# Antibody substitutions against a Streptomyces STAS domain protein

The target is a STAS domain-containing protein from Streptomyces.

Target sequence: MPDPAPAPVTLDRPDPPGGIAVCRLTGEIDLDDHRAVAEAFARATALATTAVVVDCEGLAFCDSTLLNALLGLRREAAASGLRLVLAAPTGQLLRLLEISGVAGLLPAHPTLGRALESLRDGGPA

Starting antibody Fv, with each chain numbered sequentially: VH: EVQLQESGPSLVKPSQTLSLTCSVTGDSITYGAWSWIRKFPGNKLEYMGYIEYTGLIYYHPSLKSRISITRDTSKNQYYLQLNSVTTEDTATYYCARLQNQYWGQGTSVTVSS VL: DIVLTQSPATLSVTPGDSVSLSCRASQSVFIYLHWYQQKSHESPRLLIKYASYSESGIPSRFSGSGSGTDFTLSINSVETEDFGMYFCQQSWEEPDTFGGGTKLEIK

In silico complex, binder last:
Amino acid sequence: MPDPAPAPVTLDRPDPPGGIAVCRLTGEIDLDDHRAVAEAFARATALATTAVVVDCEGLAFCDSTLLNALLGLRREAAASGLRLVLAAPTGQLLRLLEISGVAGLLPAHPTLGRALESLRDGGPA
Amino acid sequence: EVQLQESGPSLVKPSQTLSLTCSVTGDSITYGAWSWIRKFPGNKLEYMGYIEYTGLIYYHPSLKSRISITRDTSKNQYYLQLNSVTTEDTATYYCARLQNQYWGQGTSVTVSS
Amino acid sequence: DIVLTQSPATLSVTPGDSVSLSCRASQSVFIYLHWYQQKSHESPRLLIKYASYSESGIPSRFSGSGSGTDFTLSINSVETEDFGMYFCQQSWEEPDTFGGGTKLEIK
């Protein structure tokens, strides 16, 4: 019998060192996931004091739903004075960002470890 | 401590342009999003627009034909211009970064002959 | 534009009372709803962000709840310093919009 589909976005526990909230993406994200993604990103923004990291390692598929959600997250993070970076974006996501002309708005790192390291040096938000 | 301070005229005649300055200290406007908000007599608040650190700009659709938000990063200031004002533009104007609780003290502007 | 309707328009209470202020959105804003306090001659102060998360330094007597279209700001045991205007604001859909406010005043 099939297991329930995994949650498309999970927020790591909201006590990360340095006030960094990590949102982990898993599986396929499309229009059906809009509410779950929007609410997870809102929680991350509310809990973070320094930065939000979106970890894409578990992401299998995405479309404009995720892109638009990421741009919304960027706007909310900027309004809150938080930095926003991507970790381990898939080739599909990187291509979507390039085609949409917004790749420079969403700094990306090849791994979660490198994304977290970039935030410890106090780079610009 | 981040501080925002509005400056500009307190009285503007109808059909003229309202020009306000927000001076920011304690943080750089090269990061974040920097907005203008006004409060009308009767306590109604209206979000007018913002300029982001990248230079991206948003204007409230009802104001888009007459509003301009600009910045000077070397002075750490950003600006509001509102053209063709009427008495309905009488309000207290705030500069702010909303979700980070940094608001200026507000400046009262009256539009009157 | 998303319309936020706050009720009641005025709430008269005695210090020590507990009160609830309502904000209803014309369409879902999920949890992208924020609460501000504005006392006379002061700038607005953020109290609650994303429906239920307290801003740093806000007294614990303030709390928020709700999602979608119906939101509540609760003040347990109102203090004299709490009197003033309270506004909700949504950030889900541009343009950001504010509610009309609730005036909390001494009875």

All structures and changes in binding described here are computed predictions, not measurements.

## The contacts around the target's Arg74, Arg75 and Glu76

The first candidate combines light-chain Y32F and E94D, and predicted affinity is much lower. In the starting design, Tyr32 hydrogen-bonds to the backbone of the target's Ala38 and packs against Ala38, Ala42 and Glu76, while light-chain Glu94 forms a salt bridge with the target's Arg75. Phenylalanine lacks the hydroxyl and aspartate has less reach. Either could matter, but the candidate has no reliable pose to inspect.

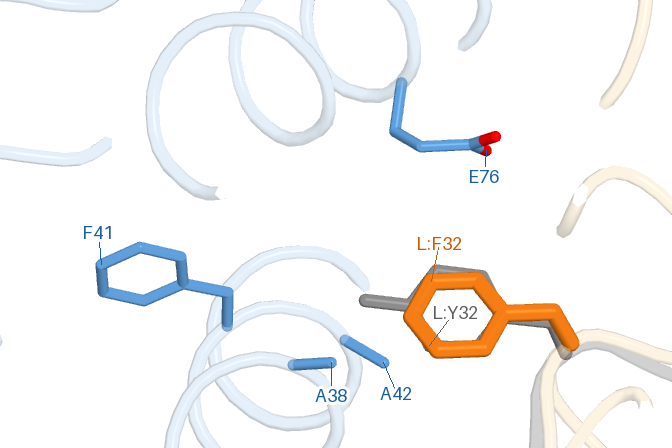
Light-chain Y32F beside the target's Ala38, Phe41, Ala42 and Glu76, with the old side chain gray, the new one orange and target residues blue. Each close-up shows one of several predicted models, with close polar atoms joined by dashes; a bond that most other predictions lack is treated as absent in the text.

With heavy-chain Y50W and R97H, the modelled interface deteriorates sharply. Tyr50 only grazes the target's Arg75, and heavy-chain Arg97 is just as marginal at the target's Ala79 and Gly81. Such faint contacts do not explain why the complex can no longer be placed with confidence.

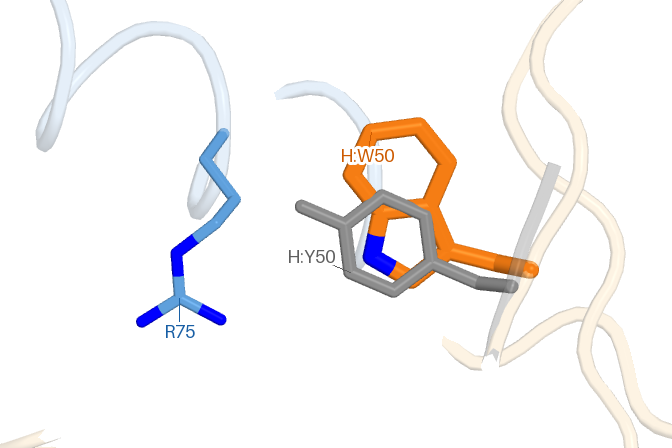
Heavy-chain Y50W overlaid on the earlier pose, near the target's Arg75.

Heavy-chain Y53K with L98T also gives far lower predicted affinity. Tyr53, in CDR-H2, hydrogen-bonds to the target's Arg74, whereas Leu98, in CDR-H3, only brushes the target's Ala79. Putting lysine beside arginine could cause repulsion, though the pose is uncertain and neither substitution is tested alone.

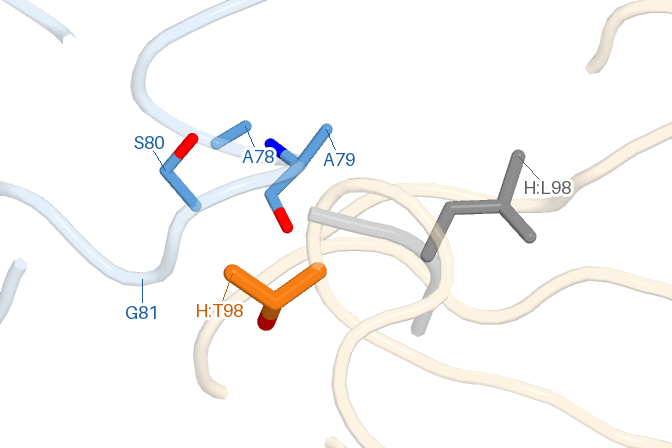
Heavy-chain L98T overlaid on the earlier pose, with the target's Ala78, Ala79, Ser80 and Gly81.

Light-chain Y50L makes the modelled interface deteriorate badly. This CDR-L2 tyrosine lies against the target's Ala42, Thr45 and Ala46 and hydrogen-bonds to Glu76, linking two helical stretches. Leucine offers neither a flat ring nor a hydroxyl, which probably explains why no dependable pose emerges.

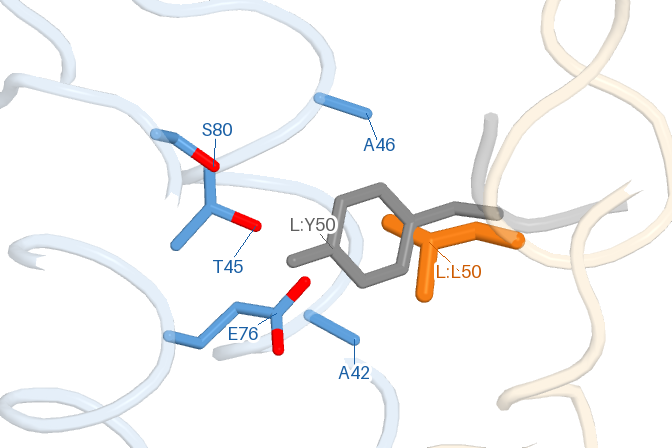
Light-chain Y50L with the target's Ala42, Thr45, Ala46, Glu76 and Ser80.

Predicted affinity is much lower for light-chain S91K too. Ser91, in CDR-L3, hydrogen-bonds to the target's Glu76 and, through its own backbone, to Arg75. Lysine might seem a natural partner for glutamate, but it is far longer than serine and would also sit near the target's arginine. The binding mode becomes uncertain, perhaps because the site is too tight.

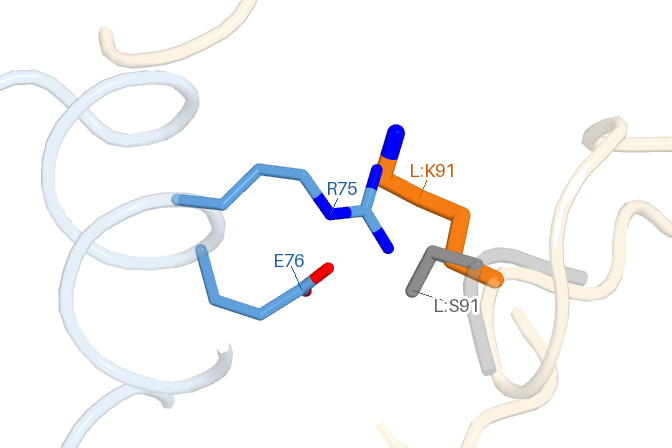
Light-chain S91K overlaid on the earlier pose, beside the target's Arg75 and Glu76.

For light-chain D96E, predicted affinity is higher. Glu96 keeps the salt bridge that aspartate makes with the target's Arg75, and the backbone of light-chain Trp92 gains a hydrogen bond to that arginine. The extra methylene may let Arg75 settle more comfortably against CDR-L3, outweighing a new like-charge approach to the target's Glu76. This candidate becomes the best design so far, and Glu96 is carried forward.

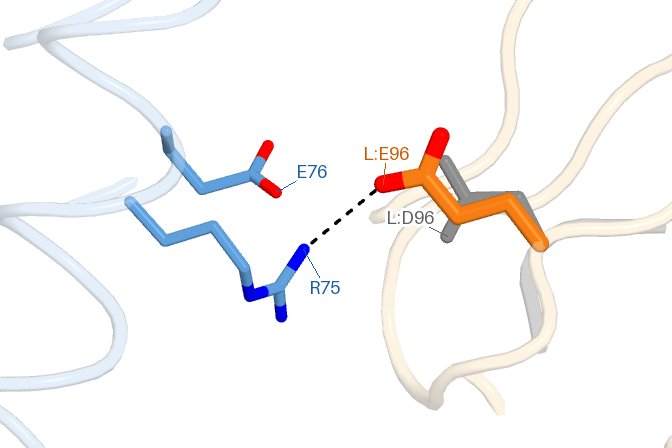
Light-chain D96E with the target's Arg75 and Glu76.

Light-chain Y32K, made on that background, causes the modelled interface to deteriorate severely. Lysine retains packing on the target's Ala42 but gives up the tyrosine's contacts with Ala38 and Glu76, including the hydrogen bond. Packing also disappears between heavy-chain Tyr31 and the target's Arg83, heavy-chain Ala33 and the target's Ala78, and light-chain Ile31 and the target's Glu39. Such widespread losses suggest that Tyr32 helps seat the whole Fv.

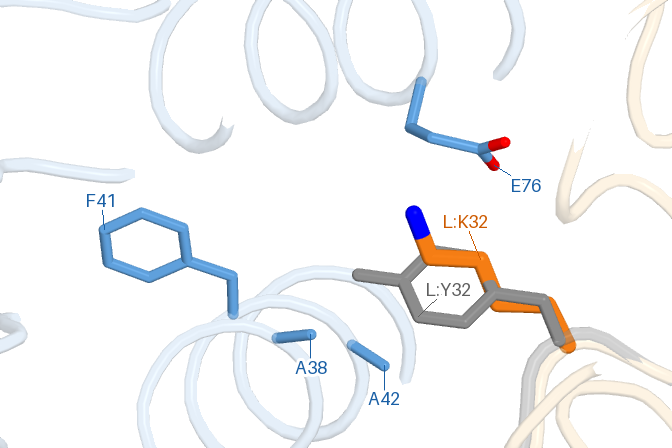
Light-chain Y32K with the target's Ala38, Phe41, Ala42 and Glu76.

Heavy-chain E52G leaves predicted affinity far lower. Glu52, in CDR-H2, forms a salt bridge with the target's Arg74. Glycine removes the charge and makes the loop more flexible, and either effect could account for the lack of a well-defined complex.

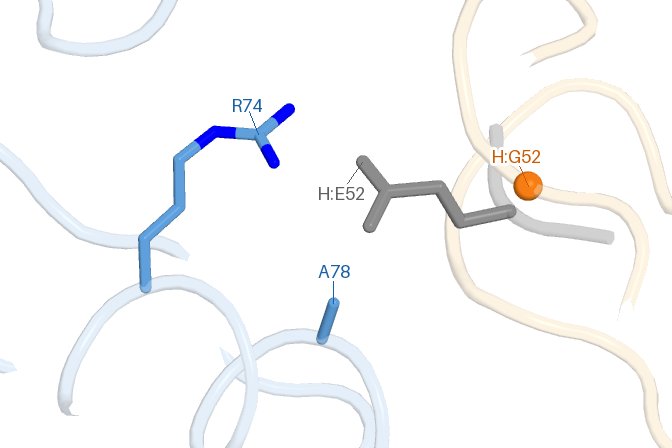
Heavy-chain E52G overlaid on the earlier pose, near the target's Arg74 and Ala78.

When heavy-chain N100D is paired with light-chain S91Q, the modelled interface deteriorates greatly. Asn100 has no consistent target contact in the best design so far, while Ser91 still bonds to the target's Arg75 and Glu76. Glutamine, like lysine, may be too long for that spot, but without a trustworthy pose the added aspartate cannot be ruled out.

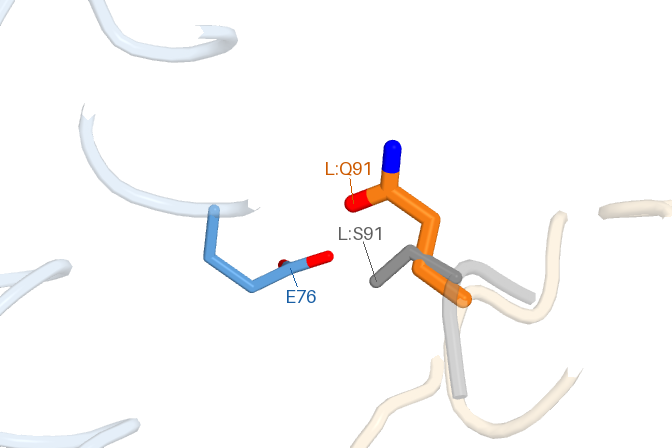
Light-chain S91Q overlaid on the earlier pose, beside the target's Glu76.

## The helix around the target's Ala42 and the patch at Ala79

The next candidate carries light-chain I31P and Y53L, and its predicted affinity is much lower. Ile31 rests on the target's Glu39 and Ala42, and light-chain Tyr53 covers the target's Arg43, Ala46 and Leu47. Proline could distort CDR-L1, and leucine offers less surface than the ring. The pose is too uncertain to separate these possibilities.

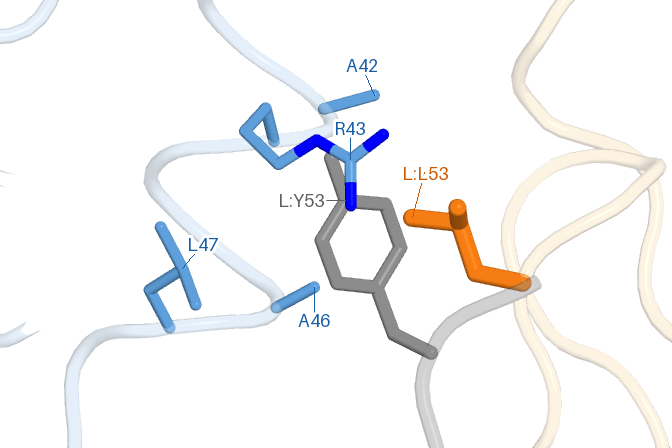
Light-chain Y53L with the target's Ala42, Arg43, Ala46 and Leu47.

Light-chain I31N alone is enough for the modelled interface to deteriorate steeply, leaving no convincing pose. Asparagine is similar in size to isoleucine but polar. The contact with the target's Glu39 and Ala42 therefore seems to depend on nonpolar packing, despite the glutamate's charge.

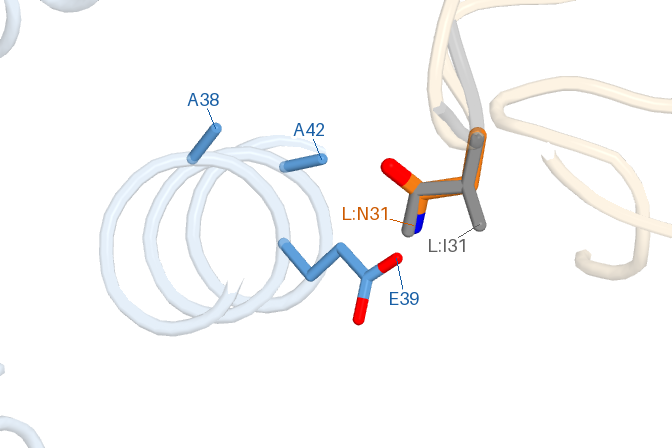
Light-chain I31N with the target's Ala38, Glu39 and Ala42.

With heavy-chain A33M and light-chain I31L, the modelled interface improves. Met33, in CDR-H1, keeps alanine's packing and backbone-to-backbone hydrogen bond with the target's Ala78, and reaches further to Arg75 and Ala79. Light-chain Leu31 keeps the target's Glu39 and Ala42 and adds Arg43. Elsewhere, heavy-chain Asn100 packs on the target's Ser80, and light-chain Tyr32 gains a hydrogen bond to the target's Ala42 backbone.

Both substitutions extend nonpolar contact over alanines and arginine stems, so neither can take sole credit. Both are carried forward in the new best design so far.

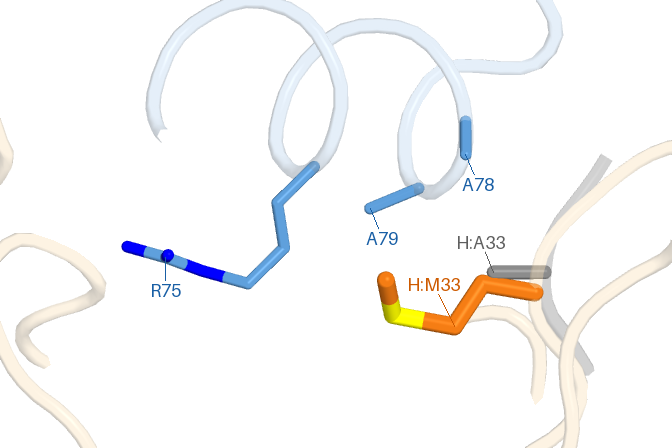
Heavy-chain A33M with the target's Arg75, Ala78 and Ala79.

Predicted affinity is lower for heavy-chain L98G with light-chain S54R. Neither original residue touches the target consistently, nor does Arg54, and Gly98 only skims the target's Ala79. However, heavy-chain Asn100 loses its packing and its hydrogen bond to the backbone of the target's Ser80. The effect looks indirect, perhaps a shift in CDR-H3, and cannot be pinned on either substitution.

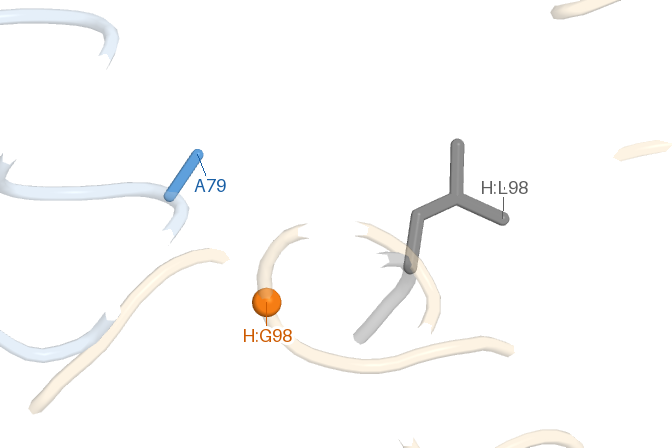
Heavy-chain L98G near the target's Ala79, with the previous binder overlaid on the new pose.

## The target's Arg75 and the edges of the interface

Light-chain E94L and E96W together give higher predicted affinity. Leu94 gives up the salt bridge to the target's Arg75 but still packs against it. By this stage Glu96 no longer holds a steady salt bridge and is left near the like charge of the target's Glu76. Tryptophan removes that pairing and packs on the target's Arg75 and Ala79. Heavy-chain Tyr31 gains contact with the target's Ala125, while light-chain Ser91 loses its backbone bond to the target's Arg75.

An arginine has a long aliphatic stem and a flat head, so nonpolar and aromatic neighbours can suit it. That packing, plus relief of repulsion, plausibly outweighs the lost polar bonds. The pair is carried forward in the best design so far.

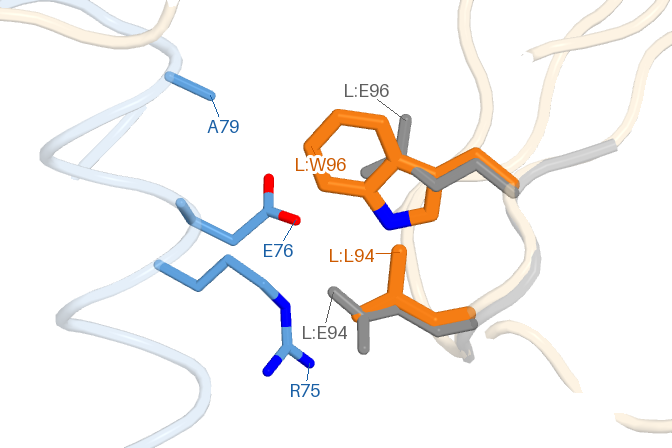
Light-chain E96W and E94L with the target's Arg75, Glu76 and Ala79.

Heavy-chain L56I with L98G leaves predicted affinity essentially unchanged. Ile56 packs on the target's Leu105, where leucine makes only glancing contact with Leu105 and Arg74. Heavy-chain position 98 remains marginal at the target's Ala79, and heavy-chain Tyr53 loses its packing on the target's Ala78. Small gains and losses may cancel, and Gly98 is evidently tolerable in this combination. Neither substitution is kept.

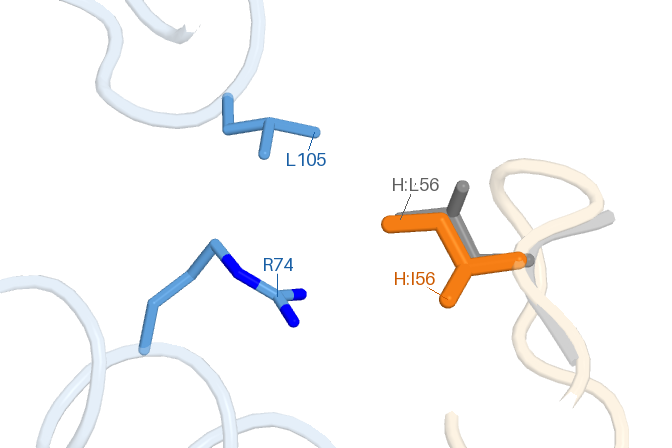
Heavy-chain L56I with the target's Arg74 and Leu105.

The modelled interface deteriorates drastically with heavy-chain Y31D and light-chain S91A. Tyr31 packs on Pro124 and Ala125 at the target's C-terminus, a nonpolar contact for which aspartate seems poorly suited. Alanine is small enough to replace Ser91 but lacks the hydroxyl to bond with the target's Glu76. No credible pose remains to show which loss matters more.

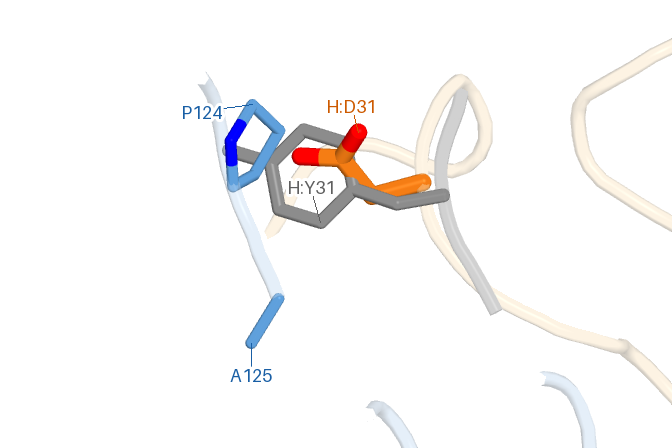
Heavy-chain Y31D overlaid on the earlier pose, beside the target's Pro124 and Ala125.

For light-chain Y32F with K49T, predicted affinity is far lower. Phe32 preserves the packing on the target's Ala38, Ala42 and Glu76, but the hydrogen bonds to the Ala38 and Ala42 backbone are gone. In the light-chain framework, Thr49 loses the contact that lysine makes with the target's Ala46. Threonine may contribute to the drop, though every replacement tried for Tyr32 lacks its hydroxyl and appears in a much poorer candidate.

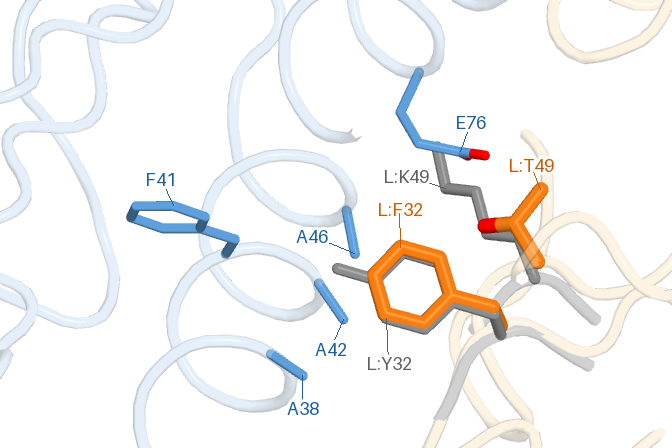
Light-chain Y32F and K49T with the target's Ala38, Phe41, Ala42, Ala46 and Glu76.

## The whole interface

The best design overall differs from the start by heavy-chain A33M and light-chain I31L, E94L and D96W, the last reached by way of glutamate. Its predicted affinity is much higher than the starting design's, and its interface is modelled with confidence.

Final sequence: VH: EVQLQESGPSLVKPSQTLSLTCSVTGDSITYGMWSWIRKFPGNKLEYMGYIEYTGLIYYHPSLKSRISITRDTSKNQYYLQLNSVTTEDTATYYCARLQNQYWGQGTSVTVSS VL: DIVLTQSPATLSVTPGDSVSLSCRASQSVFLYLHWYQQKSHESPRLLIKYASYSESGIPSRFSGSGSGTDFTLSINSVETEDFGMYFCQQSWELPWTFGGGTKLEIK

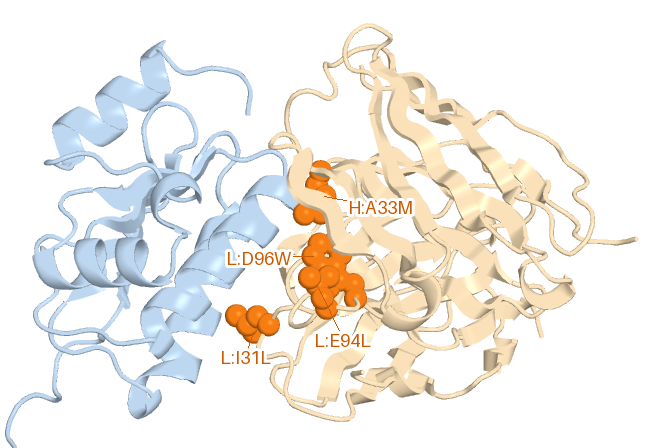
The final complex, with the target pale blue, the binder pale orange and the side chains that differ from the start as orange spheres.

Along the target's helix from His34 to Leu47, the predictions favor broad aromatic and nonpolar coverage. Light-chain Tyr32 and Tyr50 have the clearest support, each combining ring packing with hydrogen bonding, and light-chain position 31 suits a nonpolar residue such as leucine. Light-chain Phe30, Lys49, Tyr53 and Trp92 complete this surface, although none is tested individually.

On the stretch from the target's Arg74 to Ser80, the two arginines have different preferences. At Arg74, the predictions favor an acidic partner, heavy-chain Glu52. At Arg75 and the nearby alanines, they favor packing from heavy-chain Met33 and light-chain Leu94 and Trp96. The target's Glu76 takes hydrogen bonds from neutral donors: light-chain Tyr50, light-chain Ser91 and heavy-chain Gln99. At the rim, heavy-chain Tyr31 covers the target's C-terminus.

The predictions argue against replacing light-chain Tyr32 or Tyr50, removing heavy-chain Glu52, placing a long side chain at light-chain 91, or making light-chain 31 polar. They favor keeping those anchors while extending nonpolar contact around them, even where that costs a salt bridge to the target's Arg75.